Side-chain swaps in a minibinder against a Bet v I/Major latex protein domain

The surface considered here was made up of a stretch of helix, neighbouring strands and several loops on a Bet v I/Major latex protein domain-containing protein from the 50 kb inversion clade. The minibinder modelled against it had 87 residues. All structures and binding effects described below were computed, and none was measured.

Target sequence: MGEESKAKWEGKFIVELAENSAEQVWPYIEDFCNIHKLIPLNICYKLEGMQGQPGLIRYCANTIKGDDADTETTIMNWAKEKLLSIDHVQRCLSYEIGENNMGFKSYVATMKVVAFNEDAEVGGCKIEWGFVSDPVEGWILQDLNSFIHSNLQVMAKNIEAACSEAT

Starting binder sequence: EKELSVDEMIEILKDMLKKLESNGSPPPRFPFGLDKSQVKKIIKILIKLAEKLKNEGGNEPSDQEAQEVLLLRLQVRALLRSFRRSR

This is the structural model for those sequences.
């Protein structure tokens, strides 16, 4: 019984944003229910809870649209994701996937924004996205690794673009 | 497991659709609580997506196109595992 927890999947992915400070980047990460502005996700909205507080739940979904006369939008993948903790000083949050149709049974992730150094005159930061999960039904570990890695790359690119437009 | 090309995914999806339309065996247990009709519809949509990505894909896909290929690959692998388990 006590050895079954050793079969968990784990990963940690890092992307660097050389021209944007942690202070510039963190607001995009902390905005929990707007992650669809950062990654290729069709639907994201607050389902329950209060912005910025543990217990906040976002509903996330990807859809497929048909091109013919029966152009019905189909929900392919969806998940309800609960914010477990958020620390604005450490620029770190954690969340879990609850109800979903993707095969997740136990998934907890941490997102953290880390400055390259504490000197305010040197810009740049990195985003860390780590997870611990039971094996996802129908997947192999590489599928989850690729999914997180790809989303993190797109997220960084979109944050960099948003920061450029704000200046 | 090796990375599937878009062409390989199209062939796999078409083969799955043919098997589902043949009705010779007990229906497989599909992932995500889907029934046979829903799975057939999804497979048809995935084939259309794969054909679009094949025809529009250049040497330098956009971030959105790259993500769509990744998601397509994940869906195809999940379906393959369901079909294998139901044999």
């Amino acid at each position: 019984m006590g050895e079954e927890s050793k079969a968990k999947w784990e990963g940690k992915f890092i992307v660097e944003l050389a021209e944007n400070s942690a202070e510039q980047v963190w607001p995009y990460i902390e905005d929990f229910c707007n992650i669809h502005k950062l990654i290729p996700l069709n639907i994201c909205y607050k389902l329950e809870g209060m912005q910025g507080q543990p217990g906040l739940i976002r509903y996330c979904a990807n859809t497929i649209k048909g091109d013919d006369a029966d152009t019905e939008t189909t929900i392919m993948n969806w998940a309800k994701e609960k914010l477990l903790s958020i620390d604005h000083v450490q620029r770190c949050l954690s969340y879990e996937i609850g109800e979903n149709n993707m095969g997740f049974k136990s998934y907890v992730a941490t997102m953290k924004v880390v400055a390259f150094n504490e000197d305010a005159e040197v810009g740049g930061c990195k985003i860390e996205w780590g997870f611990v999960s039971d094996p996802v039904e129908g997947w192999i570990l590489q599928d989850l690794n690729s999914f997180i890695h790809s989303n993190l790359q797109v997220m960084a690119k979109n944050i960099e673009a948003a920061c450029s437009e704000a200046t | 497991e090796k990375e599937l090309s878009v062409d390989e995914m199209i062939e796999i999806l078409k083969d799955m659709l043919k098997k589902l339309e043949s009705n010779g065996s007990p229906p497989p247990r599909f992932p995500f609580g889907l029934d046979k009709s829903q799975v057939k519809k999804i497979i048809k949509i995935l084939i259309k997506l794969a054909e679009k990505l094949k025809n529009e894909g250049g040497n330098e896909p956009s971030d959105q196109e790259a993500q769509e290929v990744l998601l397509l690959r994940l869906q195809v692998r999940a379906l393959l595992r369901s079909f294998r388990r139901s044999r």

The starting binder could not be placed on the target with confidence. Each round applied one or more swaps to the working design, meaning the best design up to that point. Residues belong to the binder unless they are identified as the target's.

Round 1. The D63Q/L74N variant was built from the starting design and was predicted to be the weaker binder. The swaps removed a charge and a hydrophobic side chain from helix 3. Neither design had a reliable pose, so contacts could not explain the decline, and the swaps were dropped.

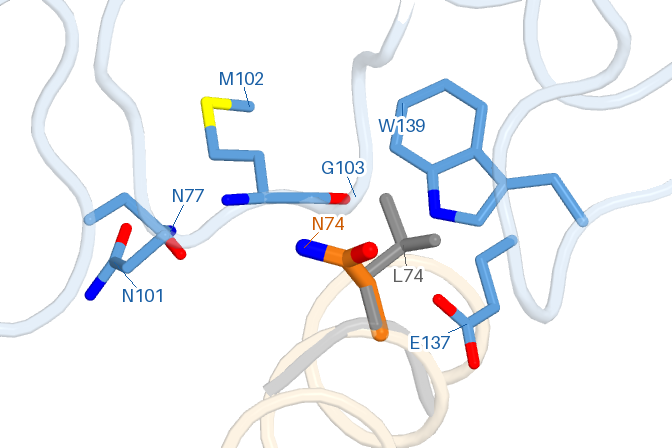
L74N is shown with target N77, N101 and W139, with the old side chain gray, the new one orange and target residues blue. Throughout, dashed lines are the polar contacts of just the one model drawn; the description keeps to bonds found in a majority of the models.

Round 2. The binder with K41Y/I45V/Q67Y was expected to bind about as avidly as the working design. Adding a tyrosine to each of helices 2 and 3 and shortening residue 45 left its placement uncertain. The swaps were not kept.

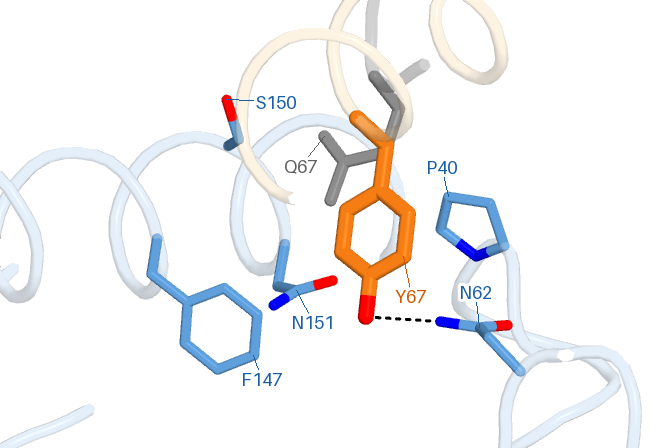
Q67Y is shown with target P40, F147, S150 and N151.

Round 3. With E1A, predicted binding stayed about where it was. Removing the acidic side chain from the N-terminal loop produced no dependable pose, and E1 was retained.

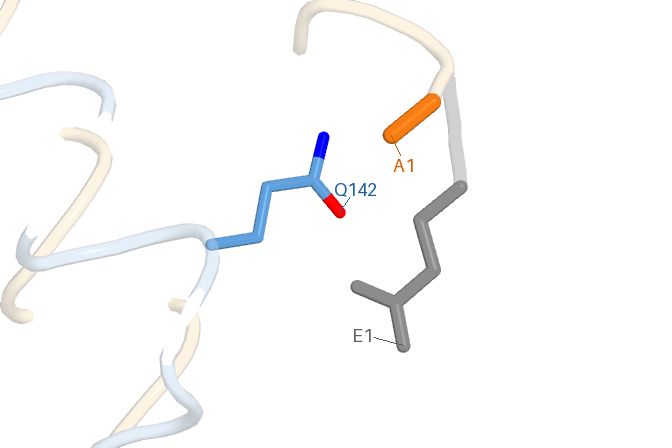
E1A is shown with target Q142.

Round 4. Modelled binding with E1S/K2H/Q75M roughly held. Two terminal charges gave way to largely neutral groups and helix 3 gained a hydrophobic methionine, but no interface could be trusted. The variant was set aside.

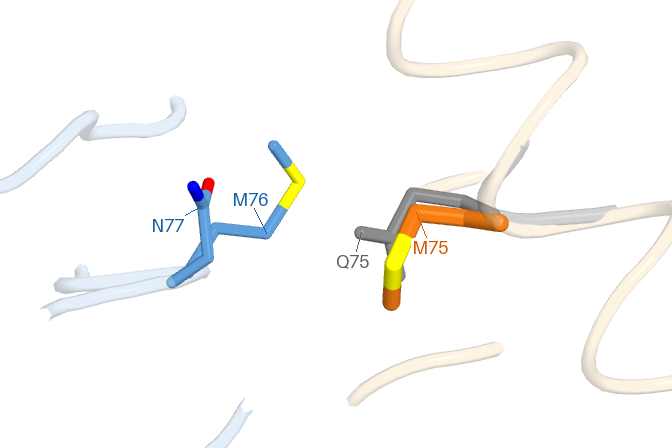
Q75M is shown with target M76 and N77.

Round 5. Binding was computed for E1A/F32I/L74A, which neither helped nor hurt appreciably. Smaller side chains at two loop positions and one in helix 3 left the pose unresolved, and none was adopted.

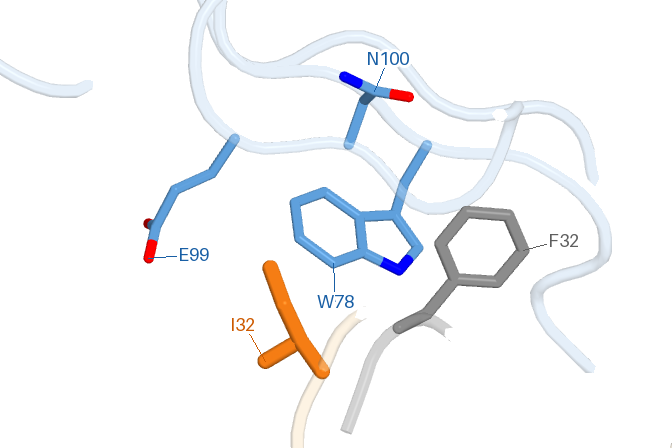
F32I is shown with target W78, E99 and N100.

Round 6. The K41L/L70V/Q75M variant, built from the working design, was the weaker binder in the prediction. It replaced polar residues in helices 2 and 3 with hydrophobic ones and shortened residue 70. No reliable contacts were available to account for the loss, and the starting sequence remained the working design.

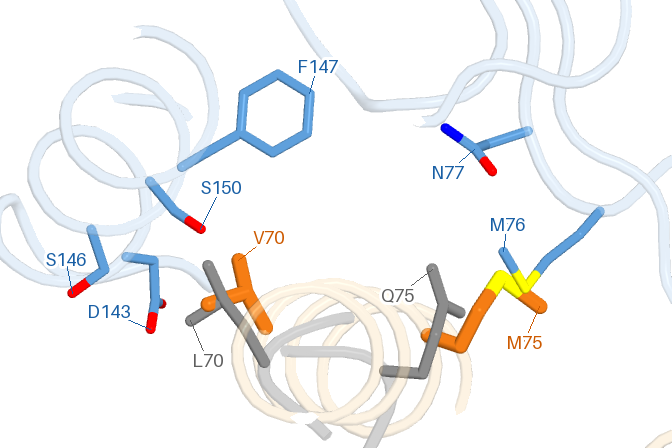
L70V/Q75M is shown with target M76, N77, S146 and F147.

Round 7. The binder with I45G/A78R was expected to bind more avidly than the working design, and it took up a well-defined pose. R78 in helix 3 lay against target N101 and hydrogen-bonded to its backbone, while G45 in helix 2 only grazed target I64. Arginine can reach loop backbone that alanine cannot, and glycine may have let helix 2 approach more closely, although the two effects were not separated. Both swaps were carried forward.

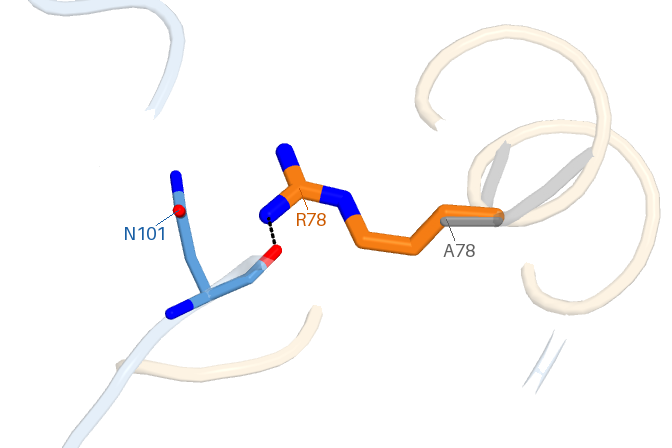
A78R is shown with target N101.

Round 8. With L46Y/Q64L/L71K, predicted binding went down sharply. In the working design, L46 in helix 2 had rested on target I64 and M76, while in helix 3 Q64 had met target P40 and L71 target M76. The variant could no longer be placed reliably and was discarded. A bulky tyrosine or a charged lysine may have fitted poorly on these nonpolar strand residues, but no single swap could be blamed.

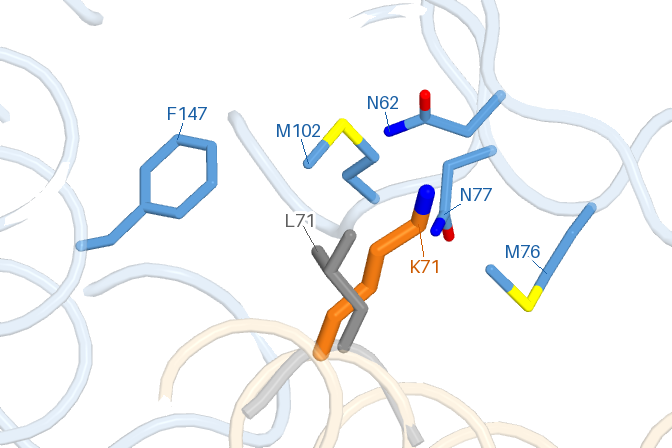
L71K is shown with target M76, M102 and F147.

Round 9. Modelled binding with Q67L improved. In helix 3, glutamine had touched target P40, F147 and S150 and hydrogen-bonded to target N151. Leucine gave up that bond and packed against target P40, S150 and N151. Elsewhere, I42 gained contact with target I64, R81 reached target G138 and R78 formed a hydrogen bond to target N77, while L71 left target M76. The gain belonged to this one swap, which suggested that aliphatic packing and the accompanying adjustments outweighed the lost bond. L67 was kept.

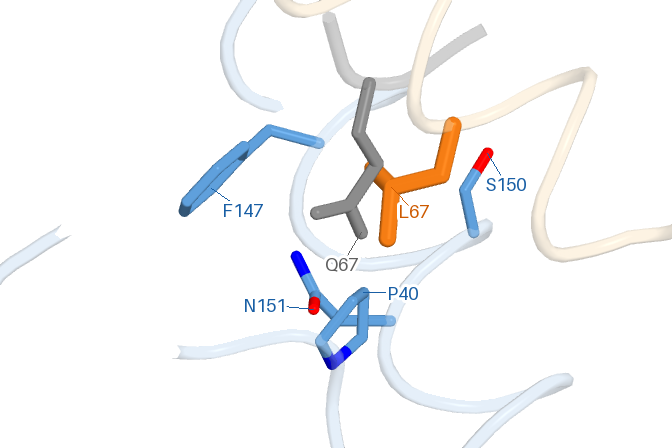
Q67L is shown with target P40, F147, S150 and N151.

Round 10. Binding was computed for L46K/D63L/R78K, which hurt it severely and left no trustworthy pose. Beforehand, L46 had packed against target I64, D63 had formed a salt bridge with target K157, and R78 had hydrogen-bonded to target N77 and the backbone of target M76 and N101. The swaps put a charge at a hydrophobic contact, removed an ion pair and exchanged a branched hydrogen-bond donor for a single amine. Any of these might have been responsible, and none was retained.

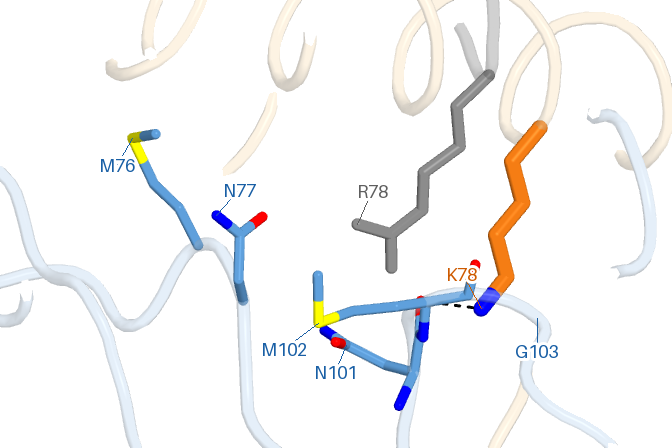
R78K is shown with target M76, N77 and N101.

Round 11. The L46Y/L71A variant was built from the working design and was predicted to be by far the weaker binder. L46 had contacted target I64 and L71 target F147, whereas the variant had no dependable placement. Tyrosine may have crowded the strand, or alanine may have been too short to cover the aromatic ring. Because round 8 had also altered both leucines, their roles remained entangled. Both stayed in the working design.

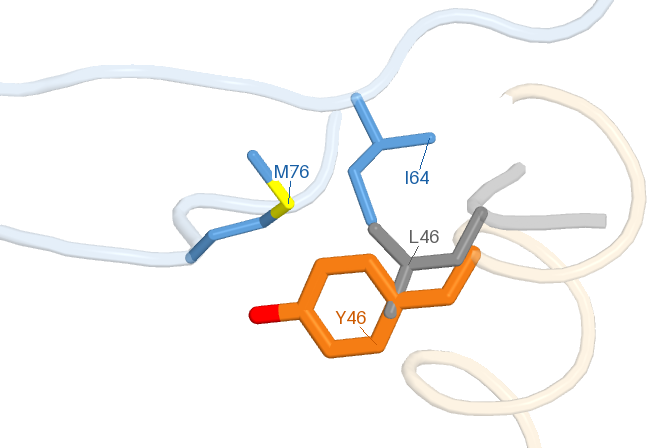
L46Y is shown with target I64 and M76.

Round 12. The binder with Q38T/Q75E/R77A was expected to bind less avidly than the working design. In helix 2, T38 only brushed target T74, against which glutamine had packed. In helix 3, E75 preserved the contact with target M76 and the hydrogen bond to target N77, but A77 lost the salt bridge to target D143 and found no steady partner. Elsewhere, L74 gained target F147 and R85 paired with target E137, while L67 lost target N151 and R78 its bond to target N77. The missing bridge at position 77 was a plausible but unisolated cause, and the swaps were dropped.

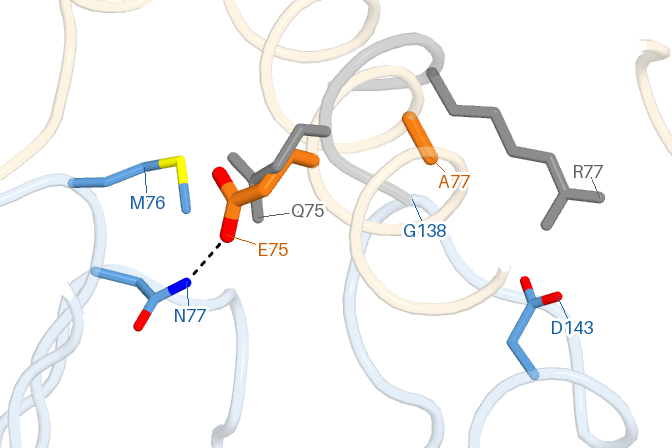
Q75E/R77A is shown with target M76, N77, G138 and D143.

Round 13. With Q64D/L70V/L74I, predicted binding went up markedly. Residue 64 traded its contact with target P40 for a salt bridge to target K157. V70 kept leucine's contacts with target S146 and F147, and I74 added target F147 to the existing contacts with target W139 and D143. R77 also settled against target W139, I140 and D143, although Q75 lost its hydrogen bond to target N77. Charge pairing and compact, branched side chains may together have seated helix 3 more snugly along the target helix. All three swaps were carried forward, with their individual contributions unknown.

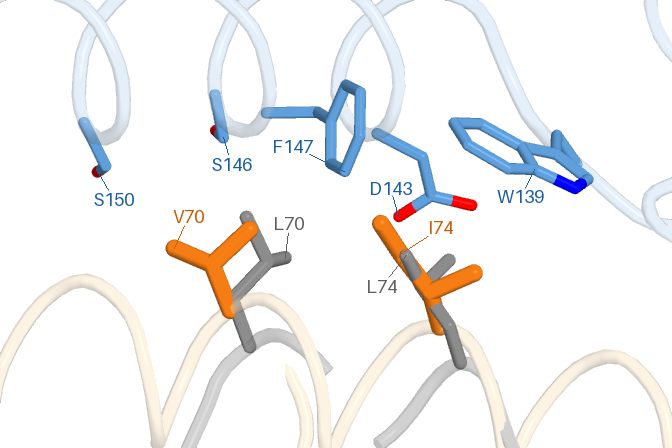
L70V/L74I is shown with target W139, D143, S146 and F147.

Round 14. Modelled binding with V70Q/R78F worsened greatly. Q70 still met target S146 and F147, but brought a polar amide to the aromatic ring. R78 had hydrogen-bonded to target N77 and the target N101 backbone while lying against target M102, G138 and W139. Phenylalanine, whose ring cannot donate such bonds, simply rested on target M76 and N101. I74 lost target D143 and R77 lost target I140, while F32 reached target W78. E3 gained a hydrogen bond to target S146 but approached the like charge of target D143. The lost arginine bonds probably contributed, and neither swap was kept.

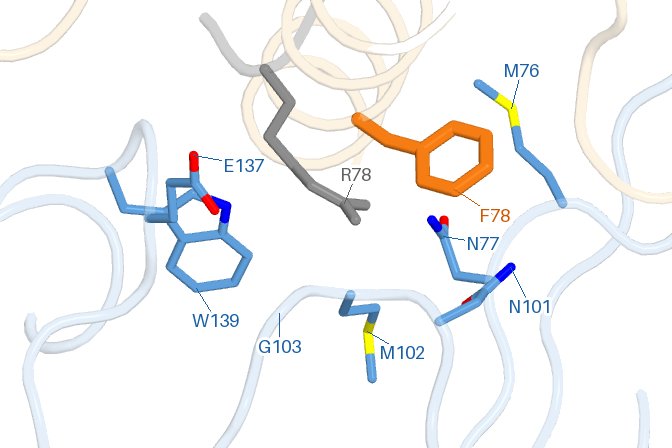
R78F is shown with target M76, N77, N101 and W139.

Round 15. Binding was computed for E1S/F32N/G45V, which hurt it substantially. Residue 1 lost a glancing contact with target I140, and loop residue 32 shifted its light touch from target N101 to target I75 and W78. Glycine had skimmed target I64, K65 and G66, whereas V45 packed against target I64. K41 gained a salt bridge to target D70, but L46 lost target I64, I42 lost target T74 and R85 lost its bridge to target E137. Valine may have propped helix 2 away from the strands, though it was not tested alone. The variant was rejected.

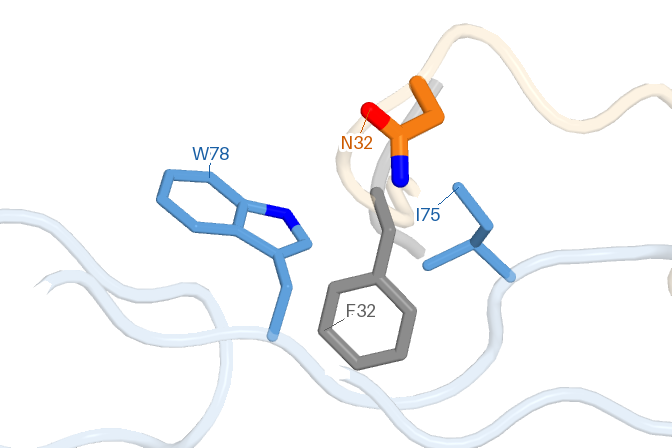
F32N is shown with target I75 and W78.

Round 16. The F32N/K41L/I42V variant, built from the working design, was predicted to be neither clearly stronger nor weaker. Where F32 had hardly reached target N101, N32 packed against it, bonded to it through the backbone and also hydrogen-bonded to the backbone of target M76. In helix 2, L41 kept the contact with target D70 and added target E72, while V42 retained target I64 and M76 but lost target T74. Gains and losses may have cancelled, and the tolerance of N32 pointed further towards V45 as the problem in round 15. The swaps were not adopted.

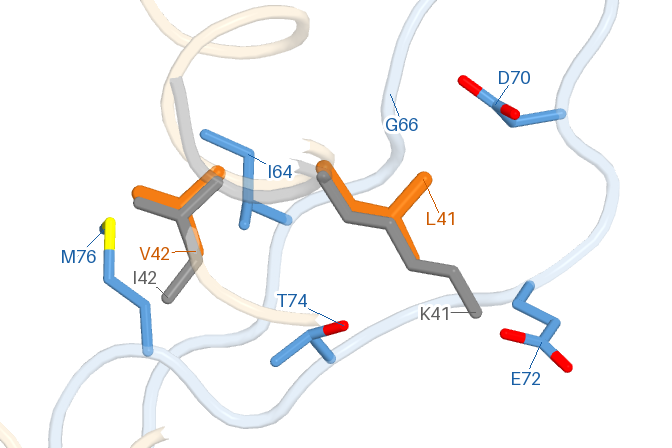
K41L/I42V is shown with target I64, D70, E72, T74 and M76.

The best design overall came from round 13 and carried I45G/Q64D/Q67L/L70V/L74I/A78R. It had a confidently modelled interface and was predicted to bind far better than the start.

Final binder sequence: EKELSVDEMIEILKDMLKKLESNGSPPPRFPFGLDKSQVKKIIKGLIKLAEKLKNEGGNEPSDDEALEVVLLRIQVRRLLRSFRRSR

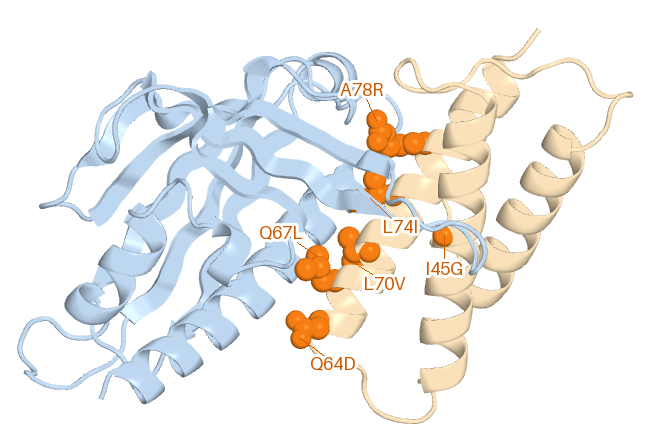
The final complex is shown with the target pale blue, the binder pale orange and the side chains that differ from the start as orange spheres.

Taken together, the predictions favored a helix 3 with an aliphatic face flanked by charges. Leucine at 67, the only improvement isolated by a single swap, covered target P40, S150, N151 and V154. V70, L71 and I74 surrounded target F147, with I74 also reaching target W139. At one end, acidic D64 met target K157. Towards the other, arginines suited the surface: R77 paired with target D143, R78 hydrogen-bonded to target N77 and N101, R81 bonded to the backbone of target W139, and R85 paired with target E137.

On helix 2, the favored arrangement placed aliphatic residues at 42 and 46 against the strand surface around target I64, glycine at 45, and lysines at 44 and 48 opposite target D67 and D68. Those lysines, like R81 and R85, were never varied. Although the evidence came from combined swaps, the predictions argued against tyrosine or lysine at 46, lysine or alanine at 71, renewed bulk at 45, polar amides at 70 or 74, and the loss of D63, R77 or R78.